The surface covered by the binder was a mostly helical patch on the phage integrase N-terminal SAM-like domain-containing protein from Gammaproteobacteria. Along one helix, this target offered small hydrophobic and aromatic side chains interspersed with glutamines, with a lysine just before the helix and arginines toward its far end. The binder was a 69-residue minibinder of three helices.

Target sequence: MHSKQVLPDFETRLAKVQDVWRDNRSLKQATIVQYLYWIRRFHRYCMVEALSPDEQLTQAGVNNFAQWYARQRQVDTECACEEAQSALRAWAFGLSALGVEVPPWQTGMVGIFQPEPQLQAFAEHLRQHRG

Starting binder: MTAEERADRILKRIRAVFENDDDDAYSPEDSKYFSSFDRFKEQYPGLEPEELFRAFRAFLLAKIKAEAQ

This is the structural model for those sequences.
Amino acid sequence: MHSKQVLPDFETRLAKVQDVWRDNRSLKQATIVQYLYWIRRFHRYCMVEALSPDEQLTQAGVNNFAQWYARQRQVDTECACEEAQSALRAWAFGLSALGVEVPPWQTGMVGIFQPEPQLQAFAEHLRQHRG
Amino acid sequence: MTAEERADRILKRIRAVFENDDDDAYSPEDSKYFSSFDRFKEQYPGLEPEELFRAFRAFLLAKIKAEAQ
């Protein structure tokens, strides 16, 4: 049935989602910081562009955000997209666990396999950046 | 920008993130160094914060110089 979606402001959602992550997986502090960075910027992007954050929390919405971010910061678009997707999928999982209704894109988050992508991304970053 | 200047800039951001909980100081371009610090901190849990940052600066500078090769 419908999830209860009575969550206060954005900062309270952030705190509660972090508790969900801690309860379901062992995340390194660097990973948590990376996720919070992207989540805050996604939220700000939606506010500036007068978009609904809940409606934009989809693969396409996050890709649009990441492209906007990469243009503004003149950084590699593929890297921004990959990190933003990882962070915002973790965000969507946390919101869903708290009873917030999220768009269908998050159906791919059912297995809570997101712990694996963070570890995979970390390992890939180490290999790629060991110069 | 010199390797030392880049190391100090990155370290300033890492300090802001880990010491002051300022996730806005995170930089995607330097993601690997944030991850490296997290692991470095776990390896030396007894170091005082300034000793930890000083030791990590040396590590970071070596990594940056190696990348410039």

All structures here were computed, and every effect on binding was judged from how a structure prediction model rated the interface, not from measurement.

At the start, the binder's first helix placed Val17 and Phe18 against the early turns of the target helix. The following loop ran along it, bringing Asp23 and Asp24 to the target's arginines and Tyr26 and Pro28 to its aromatic rings. From the second helix, Asp38 met the target's backbone and Glu42 paired with its Lys28. Each trial changed the best design so far, called the template.

Trial 1 changed Val17 to Ile and Lys41 to Phe, and the variant ranked far lower than the template. Val17 had rested against the target's Val33, while Lys41, in the second helix, only grazed its Gln29. The model could no longer place the binder with confidence. Added bulk may have crowded the interface, but neither change could be blamed individually.

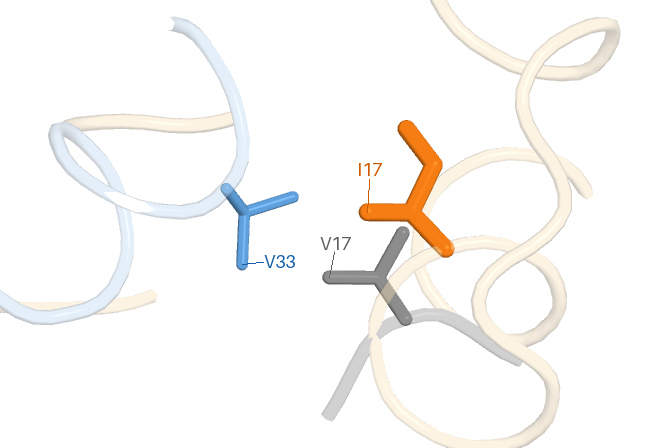
Val17 to Ile beside the target's Val33, with the old side chain in gray, the new one in orange and target residues in blue. These views use one predicted model apiece and draw its polar contacts as dashes; the discussion ignores those that don't recur across predictions.

In trial 2, Pro28 to Ala with Glu67 to Arg made binding far less likely, by the model. The loop proline had lain against the target's Tyr37 and Trp38, whereas Glu67, in the third helix, had no lasting contact. No reliable pose emerged. Proline stiffens a loop and fits well against aromatic rings, so its loss was the more plausible cause.

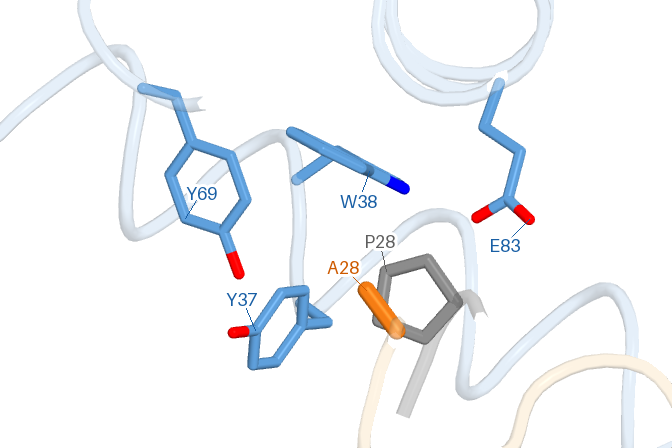
Pro28 to Ala, with the target's Tyr37, Trp38, Tyr69 and Glu83.

Trial 3 combined Asp24 to Glu with Pro28 to Ile and ranked lower. Asp24 had formed salt bridges with the target's Arg41 and Arg44. Glutamate kept the charge and isoleucine was still hydrophobic, yet the variant's placement was uncertain. This suggested that the loop depended on side-chain length or shape as well as general chemistry.

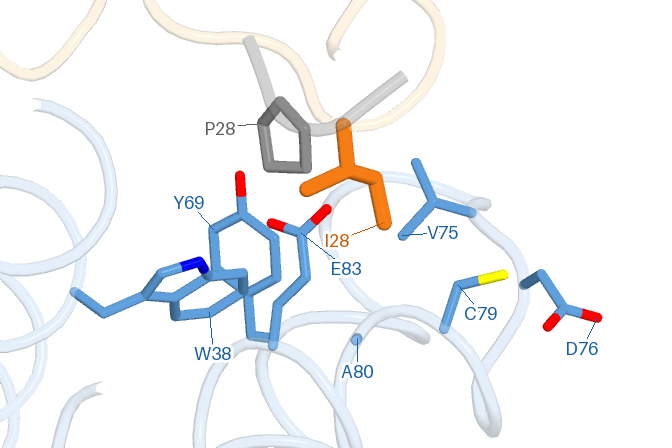
Pro28 to Ile, with target residues including Trp38, Tyr69, Val75 and Glu83.

Phe18 to Val and Asp38 to Asn, in trial 4, left the design ranking far lower. Phe18 had covered the target's Gln29 and Ala30, and Asp38 had hydrogen-bonded to the backbone of those same residues. The first turn of a helix exposes backbone NH groups and favors a nearby negative charge. Removing that charge along with the aromatic cover could explain why no dependable complex was predicted.

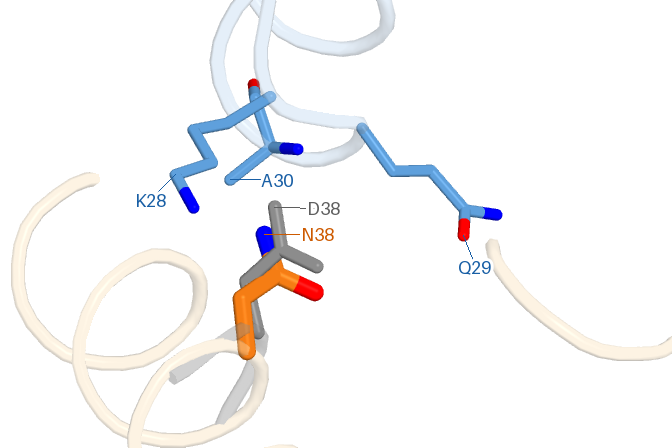
Asp38 to Asn near the target's Lys28, Gln29 and Ala30, with the variant laid onto the earlier design's pose.

Trial 5 changed Asp23 to Met and Lys32 to Ser, and the model judged the result far less likely to bind. Asp23 had touched the target's Leu36 and formed a salt bridge with its Arg40, while Lys32, in the second helix, had leaned on its His129. Methionine cannot pair with arginine by charge, and serine has little reach. Either loss may have mattered, but the new pose was too uncertain to tell.

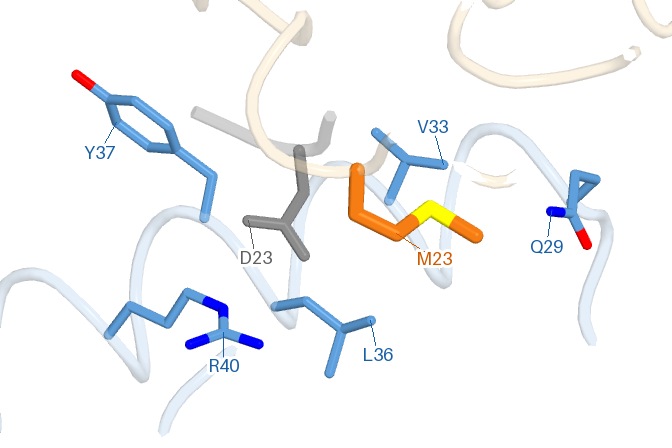
Asp23 to Met among the target's Gln29, Val33, Leu36, Tyr37 and Arg40.

With Phe34 to Tyr and Glu42 to Asp, trial 6 ranked about the same, and the starting design remained the template. Both changes lay in the second helix. Tyrosine skimmed the target's Ala30 as phenylalanine had, and the shorter acid kept the salt bridge to its Lys28, which probably explained the tolerance. Elsewhere, the binder's Asp38 gained contact with that lysine, while its Ser31 lost a hydrogen bond to the target's Gln34.

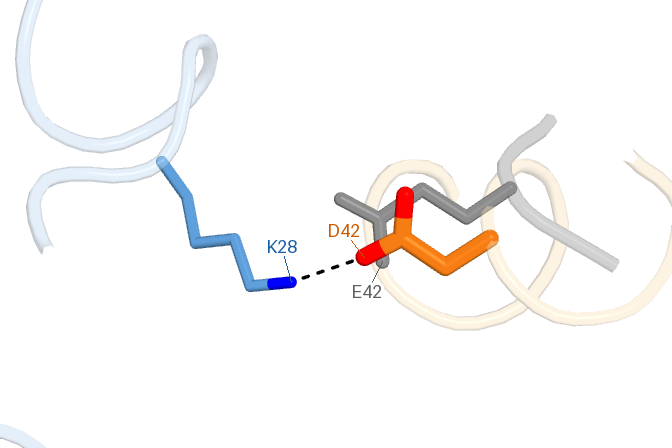
Glu42 to Asp beside the target's Lys28.

Trial 7 changed Asp38 to Glu and Lys63 to Ala, and the variant ranked higher. Glu38 preserved the hydrogen bonds to the backbone of the target's Gln29 and Ala30 and also lay against its Lys28. The binder's Asp23 gained contact with the target's Val33 too. Position 63, in the third helix, had no steady contact in either form, so the longer acid was the likelier contributor, apparently adding packing while still capping the target helix. Both changes entered the template.

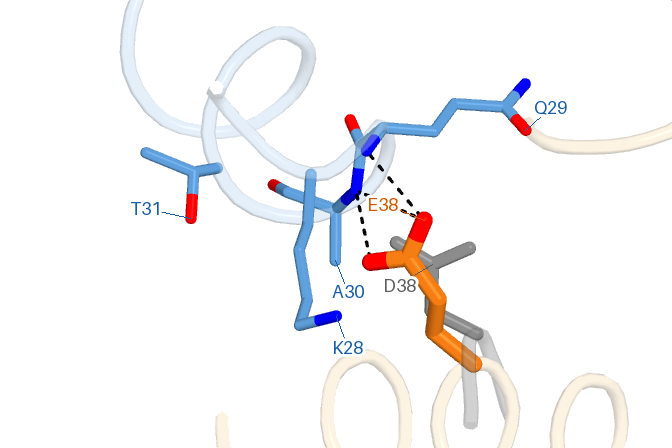
Asp38 to Glu, with the target's Lys28, Gln29, Ala30 and Thr31.

In trial 8, Asp24 to Asn and Ser31 to Gln lowered the ranking. The salt bridge from Asp24 to the target's Arg41 became a hydrogen bond from a neutral amide. In the second helix, Gln31 only brushed the target's Gln34 and Glu83, as serine did in this template. The variant seemed to have given up a charge pair for nothing in return.

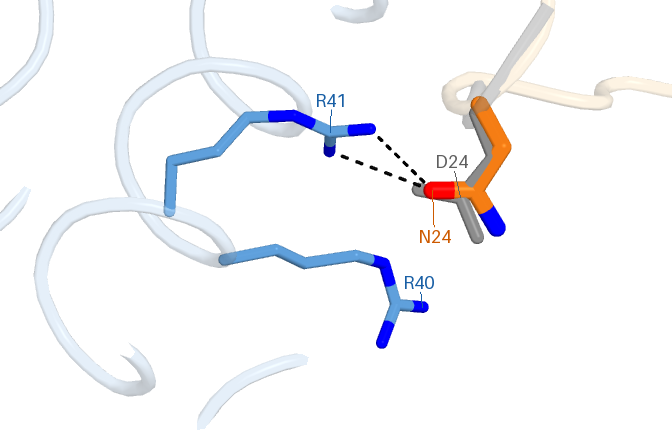
Asp24 to Asn beside the target's Arg40 and Arg41.

Trial 9 paired Glu29 to Leu with Glu38 to Asp, giving a design less likely to bind, by the model. In the loop, Leu29 still touched the target's Val75 but could not keep glutamate's salt bridge to its Arg73. Asp38 held the backbone hydrogen bonds but lost packing against the target's Lys28 and Gln29. This fitted a preference for the longer acid at position 38, though both changes may have contributed.

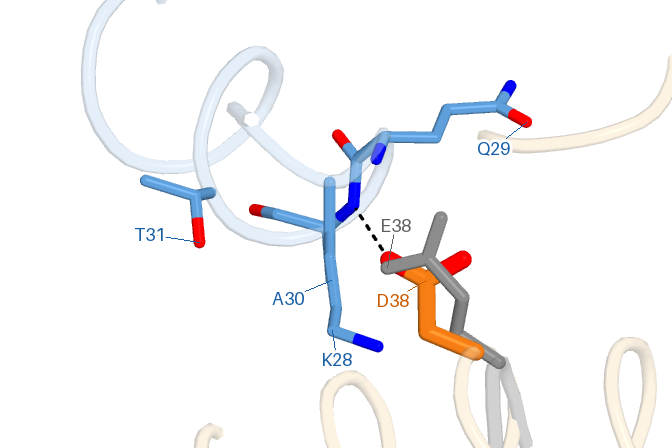
Glu38 to Asp, with the target's Lys28, Gln29, Ala30 and Thr31.

Tyr26 to Trp and Pro28 to Ile came together in trial 10, which ranked far lower. Tryptophan lay against the target's Val33, Gln34 and Tyr37 as tyrosine had, but the hydrogen bonds to its Gln34 and Glu83 disappeared. Ile28 kept contact with the target's Trp38 and traded its Tyr37 for Val75, Ala80 and Glu83. The new packing apparently could not replace tyrosine's polar bonds, proline's shape, or both.

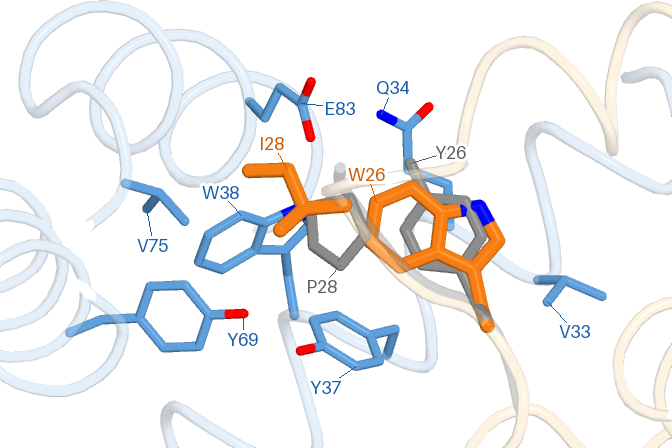
Tyr26 to Trp and Pro28 to Ile, with target residues including Gln34, Tyr37, Trp38 and Glu83.

Trial 11 changed Phe18 to Lys and Glu38 to Asp, and binding was predicted to be far less likely. Both original residues had sat against the target's Gln29 and Ala30, and the variant found no convincing pose. Since aspartate had served at position 38 in the starting design, suspicion fell mainly on replacing the aromatic ring with a positive charge near the start of the target helix.

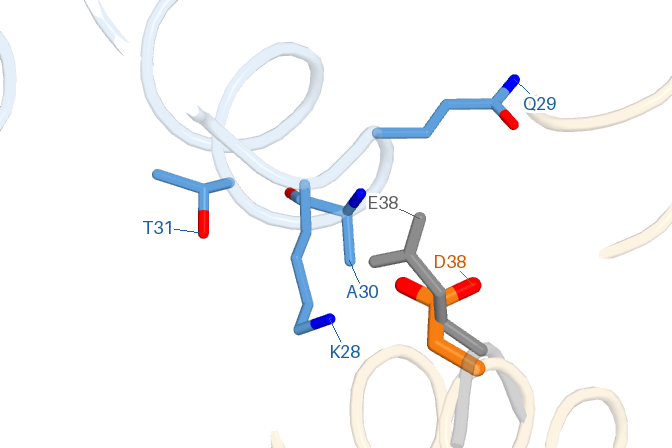
Glu38 to Asp near the target's Lys28 through Thr31, with the variant laid onto the earlier design's pose.

After Phe34 to Asn and Glu38 to Lys, in trial 12, the design ranked far below the template. Phe34 had made only glancing contact with the target's Ala30, though it may have supported the binder's own fold. Lysine's side chain cannot accept backbone hydrogen bonds as Glu38 had, and the target's Lys28 would be expected to repel it. Without a trustworthy pose, these explanations remained inferences.

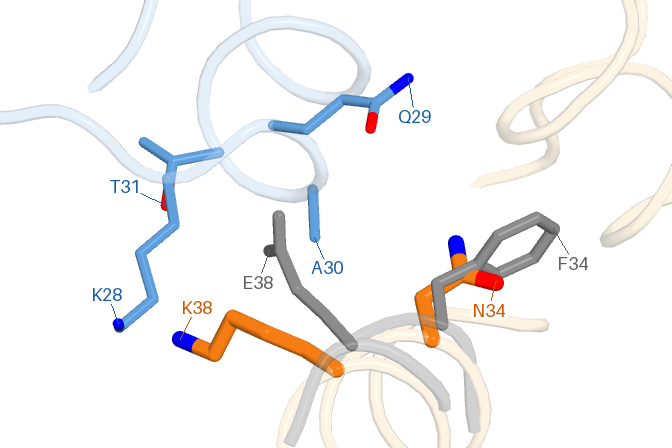
Glu38 to Lys and Phe34 to Asn near the target's Lys28 through Thr31, with the variant laid onto the earlier design's pose.

Trial 13 introduced Ser27 to Asp and Ser35 to His, and the model found the design more likely to bind. Neither serine had held a steady target contact, nor did the new Asp27 in the loop. His35, however, reached from the second helix to touch the target's Ala30 and hydrogen-bond to its Gln34, while the binder's Tyr26 lost its own bond to that glutamine. Histidine's greater reach plausibly helped, although Asp27 could have acted indirectly. Both changes were carried forward.

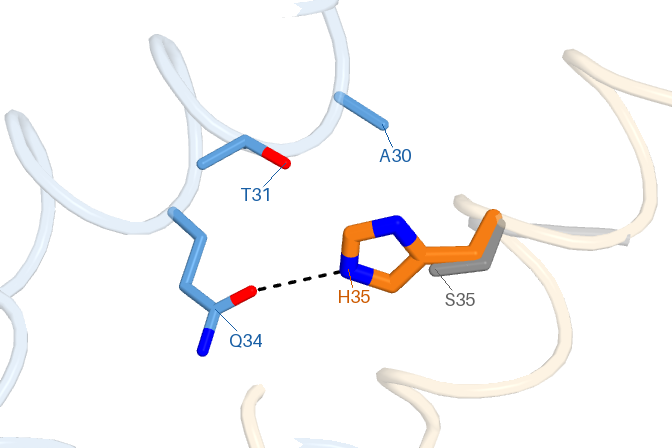
Ser35 to His near the target's Ala30, Thr31 and Gln34, with the old binder laid onto the new pose.

In trial 14, Leu11 to Met and Glu29 to Asn raised the ranking. Position 11, in the first helix, had no regular target contact before or after. Glu29 had rested on the target's Val75, whereas Asn29 merely skirted its Gln74, Val75 and Asp76. The gains appeared elsewhere: the binder's Tyr26 recovered its hydrogen bond to the target's Gln34, and Ser31 bonded to the target's Gln34 and Glu83. One or both changes may have let the loop settle differently, and both joined the template.

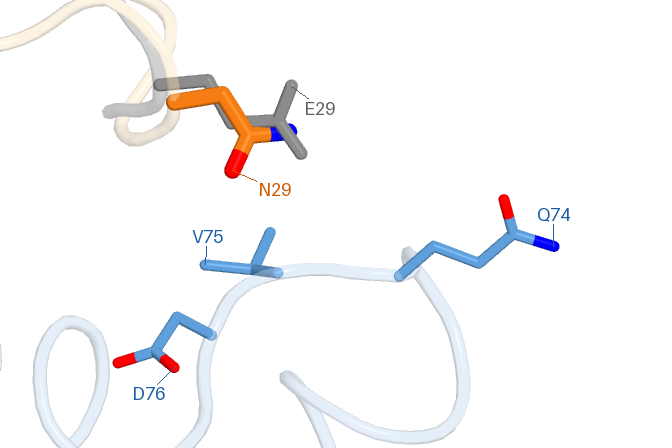
Glu29 to Asn beside the target's Gln74, Val75 and Asp76.

Phe53 to Tyr and Ala58 to Pro left the ranking essentially unchanged in trial 15, and neither was kept. These third-helix positions had no steady target contact in either version, although the binder's Glu38 lost its packing against the target's Gln29. Proline usually strains a helix, so a level result at the interface did not show that the fold would tolerate it.

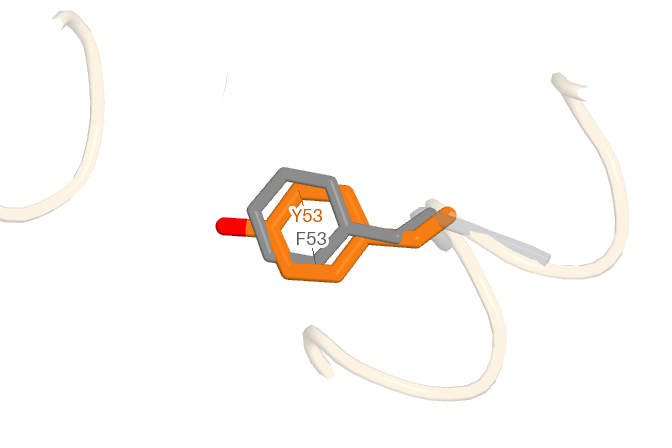
Phe53 to Tyr, with no target residue close enough to be drawn.

Trial 16 changed Phe18 to Trp and Tyr26 to His, making the design far less likely to bind, by the model. The variant could not be placed reliably. Tryptophan may have been too large for the spot Phe18 occupied over the target's Gln29 and Ala30. Histidine, shorter than tyrosine, would probably have struggled to combine packing along the target helix with hydrogen bonds to the target's Gln34 and Glu83.

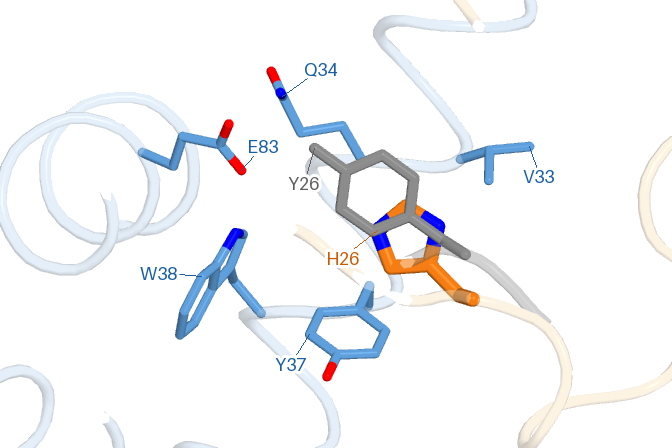
Tyr26 to His near the target's Val33, Gln34, Tyr37, Trp38 and Glu83, with the variant laid onto the earlier design's pose.

With Asn29 to Ile and Ser31 to Asn, trial 17 ranked far lower. Asn29 had only lightly touched the target's loop, but Ser31 had been hydrogen-bonded to its Gln34 and Glu83. The model gave no firm arrangement for the variant. Asparagine may not have fitted where the small hydroxyl did, or the branched isoleucine may have distorted the binder's loop.

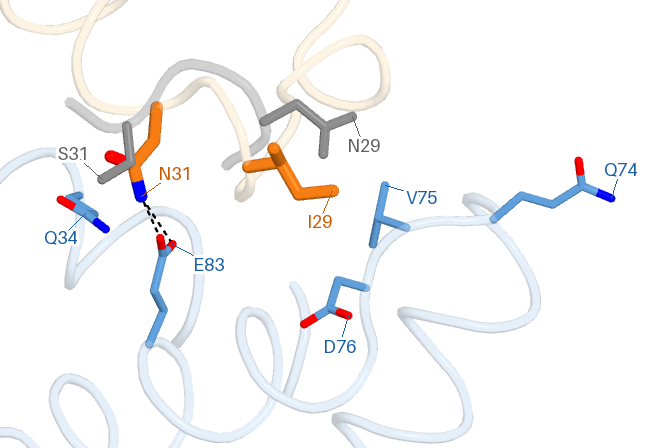
Asn29 to Ile and Ser31 to Asn, with the target's Gln34, Gln74, Val75, Asp76 and Glu83.

Trial 18 changed Arg9 to Glu and Tyr44 to Asn, and the variant ranked about level with the template, which was retained. Position 9 lay in the first helix and position 44 in the loop after the second. Neither engaged the target steadily before or after, which probably explained why a charge reversal and the loss of a ring mattered so little.

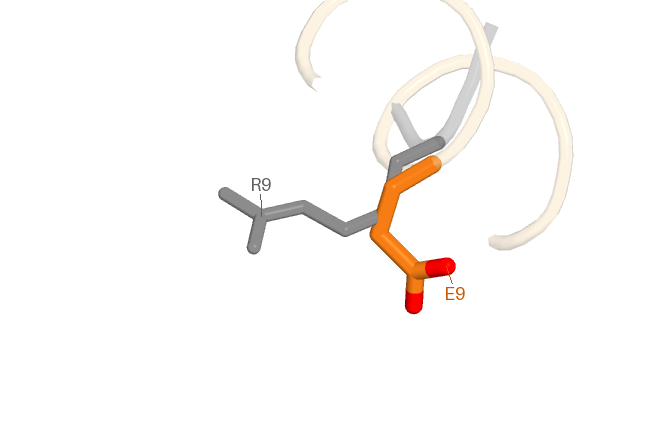
Arg9 to Glu, with no target residue near enough to be drawn.

The best design overall was the one from trial 14, carrying Leu11 to Met, Ser27 to Asp, Glu29 to Asn, Ser35 to His, Asp38 to Glu and Lys63 to Ala. It ranked far higher than the starting binder, and its interface was predicted with confidence.

Final binder: MTAEERADRIMKRIRAVFENDDDDAYDPNDSKYFHSFERFKEQYPGLEPEELFRAFRAFLLAAIKAEAQ

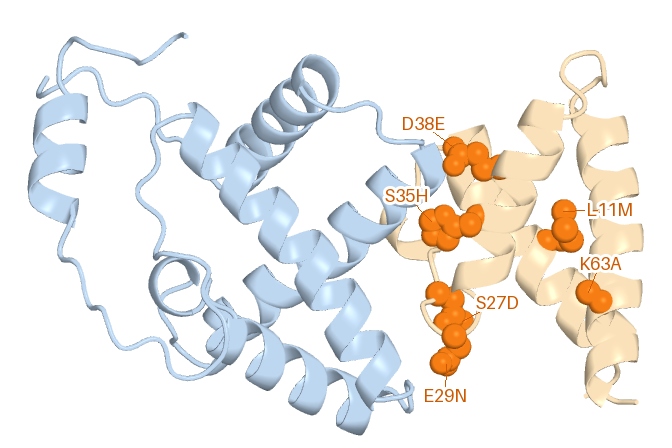
The whole final complex, with the target in pale blue, the binder in pale orange and the side chains that differ from the start as orange spheres.

At the beginning of the target helix, the predictions favored an acid at binder position 38, preferably glutamate, to bond with the backbone of the target's Gln29 and Ala30 and lie against its Lys28. Around it, the best design placed Phe18 and His35 on the target's Ala30, Val17 on its Val33, and Asp21 in a hydrogen bond with its Gln29. Either acid at binder position 42 could pair with the target's Lys28. Farther along, the predictions favored Tyr26 and the small Ser31 for hydrogen bonds to the target's Gln34 and Glu83, Pro28 against its Tyr37 and Trp38, and aspartates at binder positions 23 and 24 facing its Arg40 and Arg41.

Because changes came in pairs, the evidence on any single residue was indirect. Within that limit, the predictions argued against removing the negative charge at binder positions 23, 24 or 38, enlarging Ser31, replacing Pro28, or exchanging Phe18 or Tyr26, even for another aromatic residue.